Scientist: Which surface of the target, a HutD family protein from Burkholderiales, does this 88-residue minibinder cover?

Colleague: Mostly a set of β-strands. One binder strand runs between two of them, pairing with both backbones, while two binder helices rest on nearby, largely hydrophobic side chains. All structures and binding changes here are computed predictions, not observations.

Scientist: The target sequence is: MKLISFDDLVATPWKNGGGVTRELACWPAGAALDDFLWRISIAEVNRSGPFSVFPGVDRVITLLEGDGMQLSFADGERHALTTPLLPYRFCGERNVNAQLAGAAS

The starting binder, our first running best, is: MKKLTEKELLRLAEAAIKEAEQAEKEGIKDSKFIDLFSTDPEIRKKQIKYAEEFYELLKSLREEIRKKGKKKTPYNALVFIKEFKKNQ

Is the binder mutation p.Lys85Phe an improvement or a regression?

Colleague: A large predicted regression. Lys85, at the end of the binder's strand, lies against target Phe36, Leu37 and Val57. A rigid ring may not fit where flexible lysine does, but the variant has no reliable pose to confirm that.

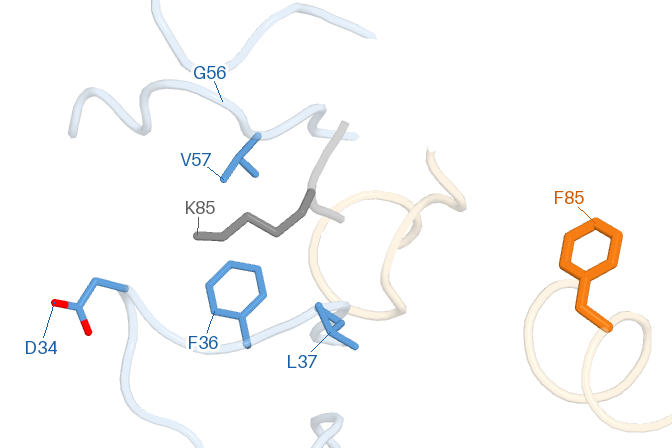
p.Lys85Phe overlaid on the earlier pose near target Phe36, Leu37 and Val57, with the old side chain gray, the new one orange and target residues blue. Only one of the repeated predictions is pictured each time, with dashes for its possible hydrogen bonds; a bond that most other predictions lack is treated as absent in the text.

Scientist: Rank p.Glu64Ser, p.Arg66Gln, p.Val79Asp and p.Glu83Pro together against the running best.

Colleague: The running best is predicted to bind far more strongly, and the variant cannot be placed confidently. Aspartate brings charge to Val79's hydrophobic site by target Ile61 and Leu63. Proline lacks a backbone NH and cannot keep Glu83's salt bridges to target Arg39 and Arg59. Either could hurt, as could the two helix mutations.

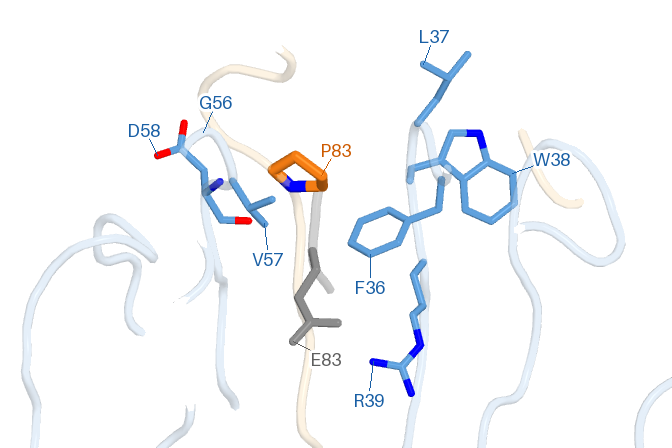
p.Glu83Pro overlaid on the earlier pose near target Phe36, Arg39 and Val57.

Scientist: Would p.Glu6Trp, p.Arg66Tyr and p.Tyr75Trp be a gain or a loss?

Colleague: A large predicted loss, again without a dependable pose. Binder Glu6 touches target Ala25, Arg66 pairs with target Glu65, and Tyr75 grazes target Asp67. Added bulk or the missing salt bridge might be responsible.

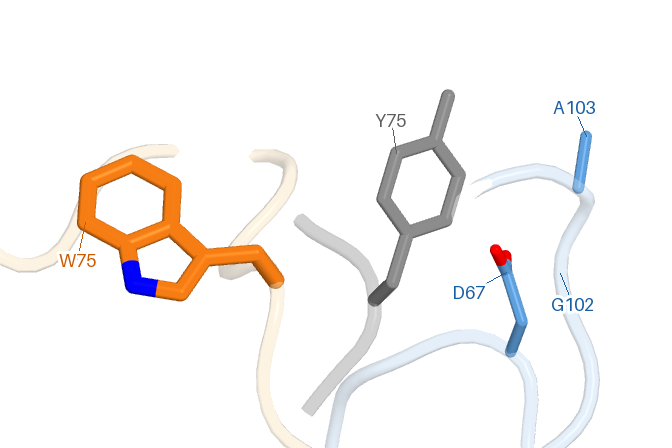
p.Tyr75Trp near target Asp67, Gly102 and Ala103.

Scientist: Is p.Glu6Gln favourable?

Colleague: Yes, it is predicted to be, and it joins the running best. Gln6, in the binder's first helix, keeps target Ala25 and also reaches target Trp38. A neutral amide may sit more easily against that ring than a carboxylate. The binder's strand also pairs in a different register in this model.

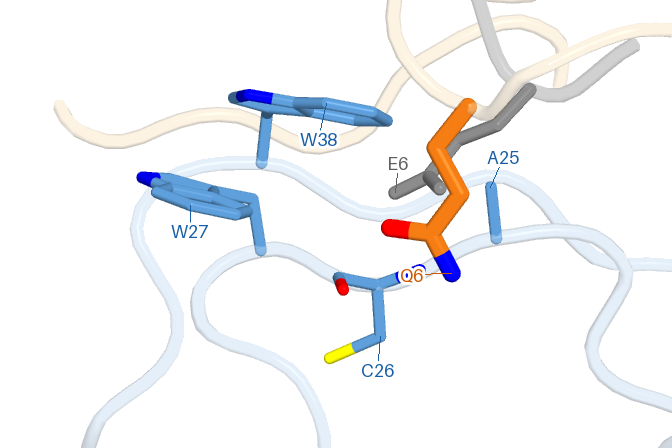
p.Glu6Gln near target Ala25, Trp27 and Trp38.

Scientist: How do p.Leu61Arg, p.Ile65His and p.Phe80Leu affect affinity?

Colleague: Predicted affinity falls sharply. Leu61 and Ile65, in the binder's second helix, cover target Phe6, and their polar replacements make no lasting contact. The pose moves, with Leu80 against target Ile42 and Leu64. Lost hydrophobic cover is a plausible cause, though no mutation is isolated.

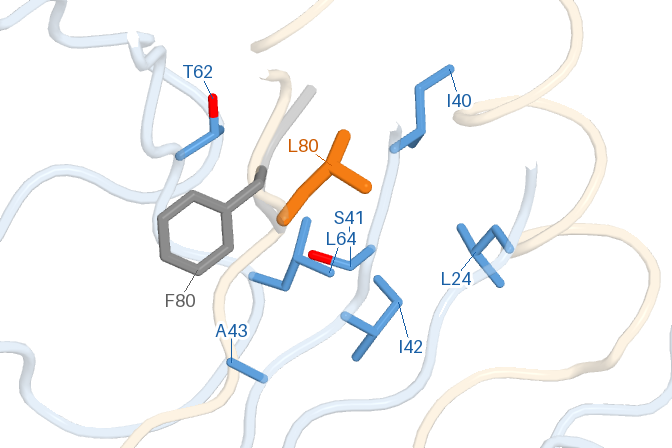
p.Phe80Leu near target Ile40, Ile42 and Leu64.

Scientist: Do p.Gln6Glu, p.Glu21Lys and p.Ala77Gly improve on the running best?

Colleague: No, the prediction is a large regression. The binder shifts, position 6 leaves target Ala25 and Trp38, and Lys21 loses glutamate's salt bridge to target Arg89. Gly77 pairs with target Val45 instead of Leu64 and Glu65. Like charges near Arg89 may contribute, but the effects are entangled.

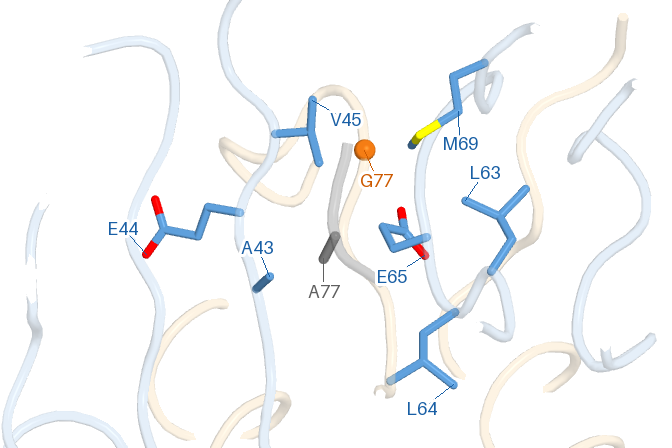
p.Ala77Gly near target Val45, Leu64 and Glu65.

Scientist: Which binds more strongly, p.Glu64Phe or the running best?

Colleague: The running best, by a wide predicted margin. Binder Glu64 hydrogen-bonds to target Ser5 and the backbone of Phe6. The new ring touches target Phe6 and Asp7 but cannot make those bonds, and the pose shifts. They seem to outweigh glutamate's awkward closeness to Asp7.

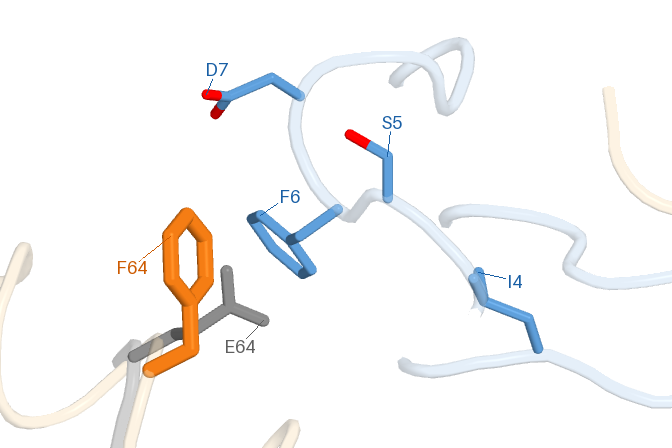
p.Glu64Phe near target Ser5, Phe6 and Asp7.

Scientist: Are p.Leu10Trp, p.Tyr55Met, p.Leu58Gln and p.Ile81Val a gain or a loss?

Colleague: A heavy predicted loss, with no trustworthy pose. Binder Leu10 sits on target Trp38, Tyr55 and Leu58 on target Leu85, and Ile81 on target Val60, Thr62 and Pro87. Reshaping several hydrophobic contacts at once may be too much.

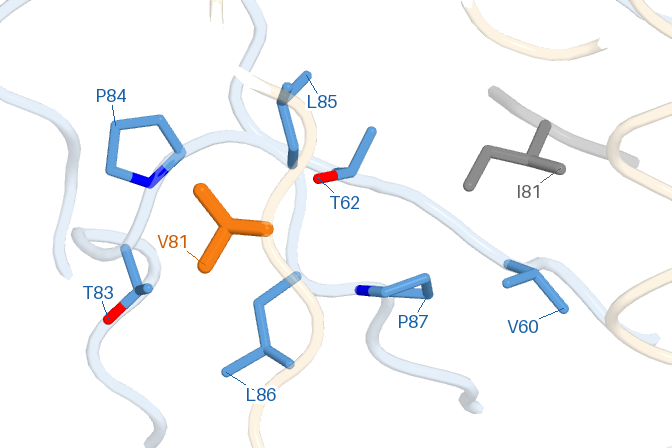
p.Ile81Val overlaid on the earlier pose near target Val60, Thr62 and Pro87.

Scientist: Would you call p.Ser31Gly, p.Leu36Ser, p.Lys82Leu and p.Lys86Arg favourable?

Colleague: Yes, binding is predicted to improve, so all four carry forward. In a shifted pose, binder Gly31 gains a backbone bond to target Arg89, which Ser36 just brushes. Leu82 adds hydrophobic contact with target Ile40. Arg86 keeps lysine's salt bridges to target Asp58 and Glu93 and adds a bond to the Val57 backbone. The credit cannot be divided.

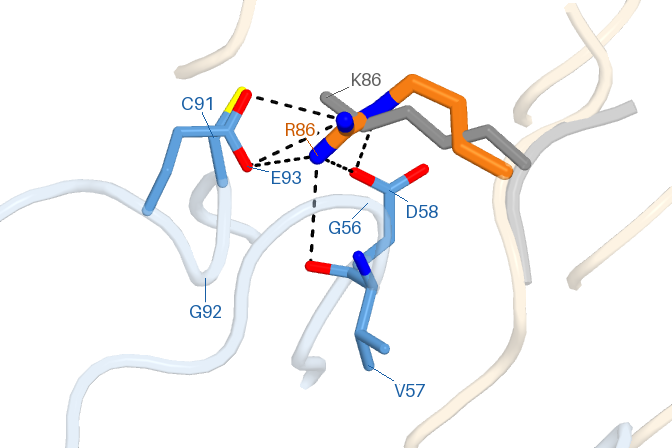
p.Lys86Arg near target Val57, Asp58 and Glu93.

Scientist: What do p.Lys3Asp, p.Gly69Val and p.Glu83Asp do to affinity?

Colleague: They lower it greatly in the prediction. Binder Asp3 trades target Leu3 for Ser5, and Val69 meets target Phe6. The shorter Asp83 keeps both salt bridges but no longer reaches target Phe54. The binder's N-terminus also loses some packing, yet these modest changes hardly explain so large a drop.

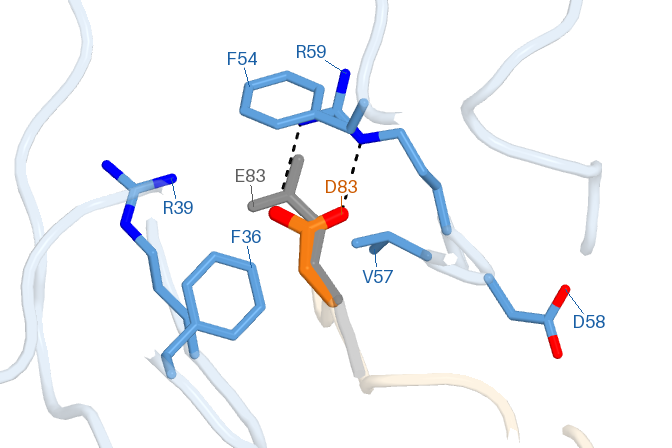
p.Glu83Asp near target Arg39, Phe54 and Arg59.

Scientist: Is p.Arg62Met an improvement or a regression?

Colleague: A severe predicted regression. From the binder's second helix, Arg62 bonds to the backbone of target Leu64, pairs with Glu65 and lies against Leu85. Methionine holds none of these, and neighbouring helix contacts disappear too. The charged tip probably anchors this helix.

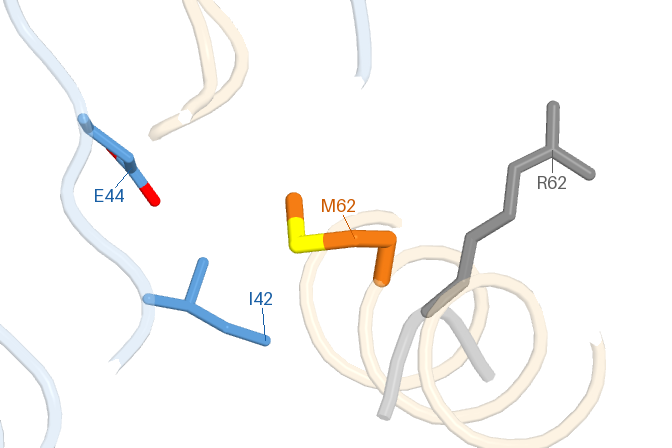
p.Arg62Met, with the old binder overlaid on the new pose, near target Ile42 and Glu44.

Scientist: How does p.Glu83Lys rank against the running best?

Colleague: The running best is predicted to be stronger. Binder Lys83 retains the backbone bond to target Arg39 and contact with Phe36 and Phe54, but both salt bridges vanish. A positive charge beside two arginines is the likely cost.

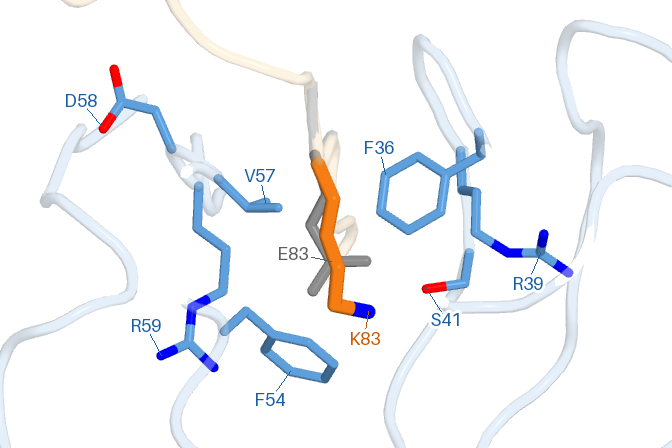
p.Glu83Lys near target Phe36, Arg39 and Arg59.

Scientist: Would p.Phe80Met, p.Ile81Pro and p.Leu82Phe bring a gain or a loss?

Colleague: A predicted loss. Binder Met80 keeps phenylalanine's contacts, and Phe82 adds target Trp38. Pro81 still has a backbone bond to target Ser41 but leaves Ile61. Proline cannot donate such a bond and suits a strand poorly, making it a suspect, though an unproven one.

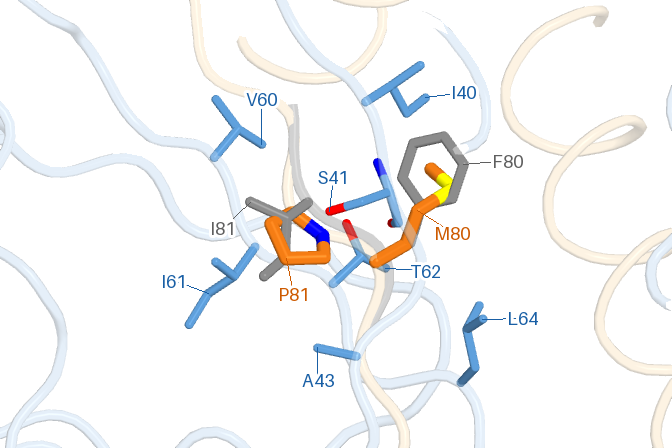
p.Phe80Met and p.Ile81Pro near target Ile40, Ser41, Ile61 and Leu64.

Scientist: Is p.Ala77Ser a favourable change?

Colleague: No, it is predicted to be unfavourable. At the start of the binder's strand, Ser77 keeps the backbone bond to target Val45 and swaps packing on target Gly68 for a hydrogen bond. That may not repay burying a hydroxyl, and binder Leu61 and Ile81 each lose a contact.

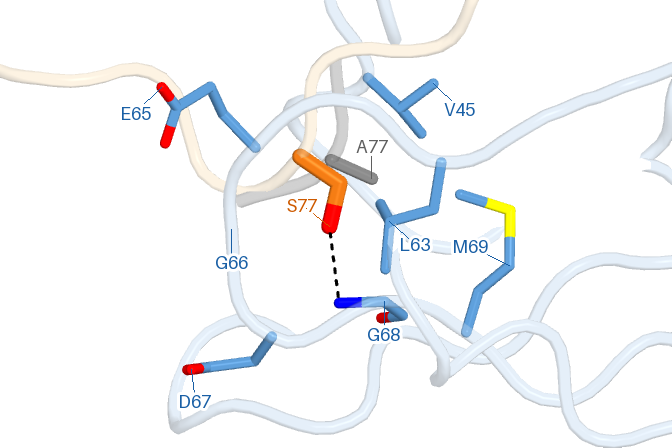
p.Ala77Ser near target Val45 and Gly68.

Scientist: How does affinity respond to p.Ala13Arg?

Colleague: It is expected to decrease. Both side chains touch target Trp38 from the first helix, but with arginine the binder's N-terminus loses its backbone bond to target Ile4 and contacts with target Met1 and Leu3. The extra bulk may nudge the helix.

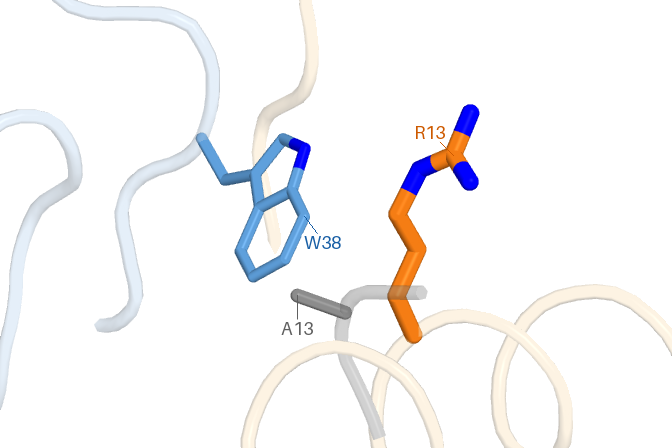
p.Ala13Arg beside target Trp38.

Scientist: Are p.Glu24Arg, p.Asn76Lys and p.Ile81Val an improvement or a regression?

Colleague: A predicted improvement, and they enter the running best. Binder Glu24 had no stable partner, whereas Arg24 pairs with target Asp58, despite target Arg89 nearby. Lys76 keeps its backbone bonds and reaches target Asn46. Val81 gives up target Ala43 but retains Ile61. The new polar contacts may account for the gain. Valine also appeared in an earlier losing design, so its own effect is unclear.

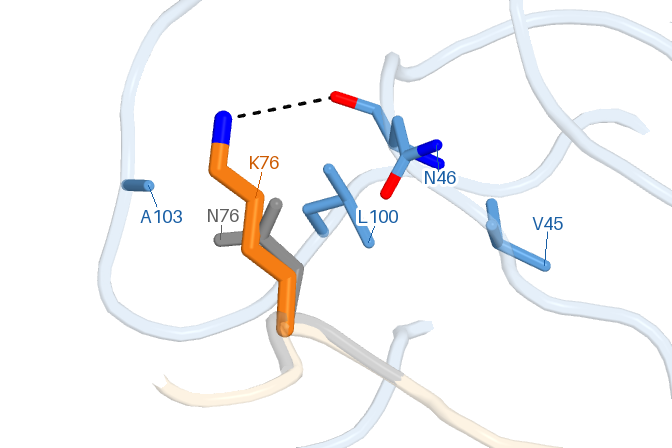
p.Asn76Lys near target Asn46 and Leu100.

Scientist: Which is stronger, p.Phe80Lys or the running best?

Colleague: The running best is predicted to be much stronger. Binder Phe80 rests among target Leu24, Ile40 and Leu64. Lysine keeps the backbone bond to target Thr62 but touches only Leu64 of those three, presumably leaving a hydrophobic site underfilled and holding a charge.

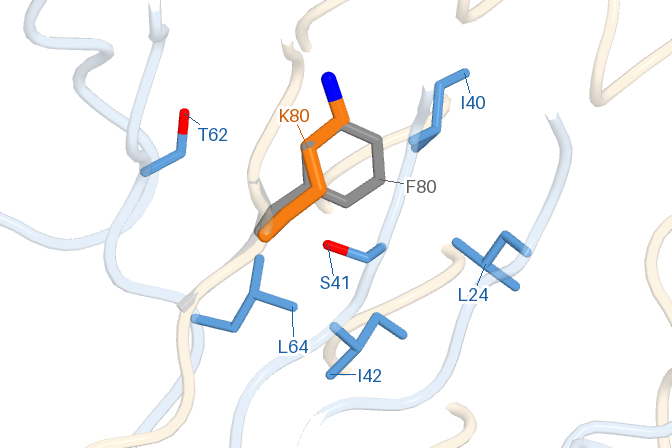
p.Phe80Lys near target Leu24, Ile40 and Leu64.

Scientist: Do p.Leu10Asp, p.Lys68Ser and p.Ala77Gly amount to a gain or a loss?

Colleague: A predicted gain, so they are kept. Binder Ser68 hydrogen-bonds to target Asp7, which lysine only skimmed, and binder Lys70 now bonds to that residue's backbone. Asp10 still touches target Trp38, and Gly77 keeps its bond to target Val45 while releasing Gly68. The bonds to Asp7 may explain it, but no mutation stands alone.

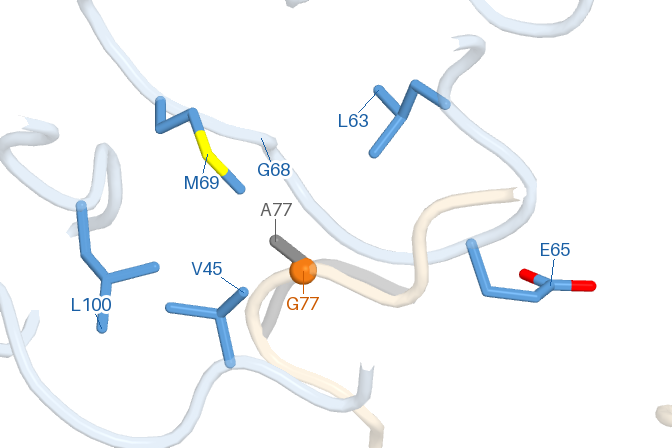
p.Ala77Gly near target Val45 and Gly68.

Scientist: Which design is best overall?

Colleague: That one, predicted to bind far better than the start, with a confidently modelled interface. It carries p.Glu6Gln, p.Leu10Asp, p.Glu24Arg, p.Ser31Gly, p.Leu36Ser, p.Lys68Ser, p.Asn76Lys, p.Ala77Gly, p.Ile81Val, p.Lys82Leu and p.Lys86Arg.

Its sequence is: MKKLTQKELDRLAEAAIKEAEQARKEGIKDGKFIDSFSTDPEIRKKQIKYAEEFYELLKSLREEIRKSGKKKTPYKGLVFVLEFKRNQ

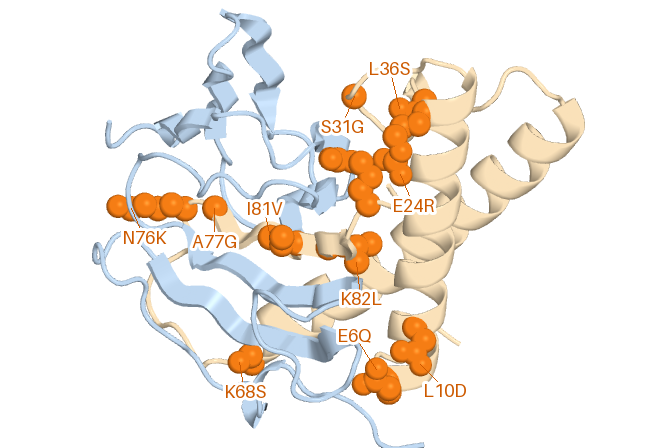
The final complex, with the target pale blue, the binder pale orange and side chains that differ from the start as orange spheres.

Scientist: So what does this target want from a binder?

Colleague: The predictions favour a strand at binder positions 77 to 85, paired with target backbone on both sides. It does best with a tiny residue at 77, hydrophobic side chains from 78 to 82, especially Phe80, and Glu83 against target Arg39 and Arg59.

On the binder's helices, they favour Arg62 by target Glu65, a hydrogen-bonding residue at 64, nonpolar residues at 61 and 65, glutamine at 6 and a small residue at 13. Arginines at 24 and 86 facing target Asp58, Gly31 and Ser68 also look useful, although each arrived with other mutations.

They argue against a charge at binder position 80, a positive one at 83, phenylalanine at 64 or 85, losing Arg62 and, less certainly, proline within the strand.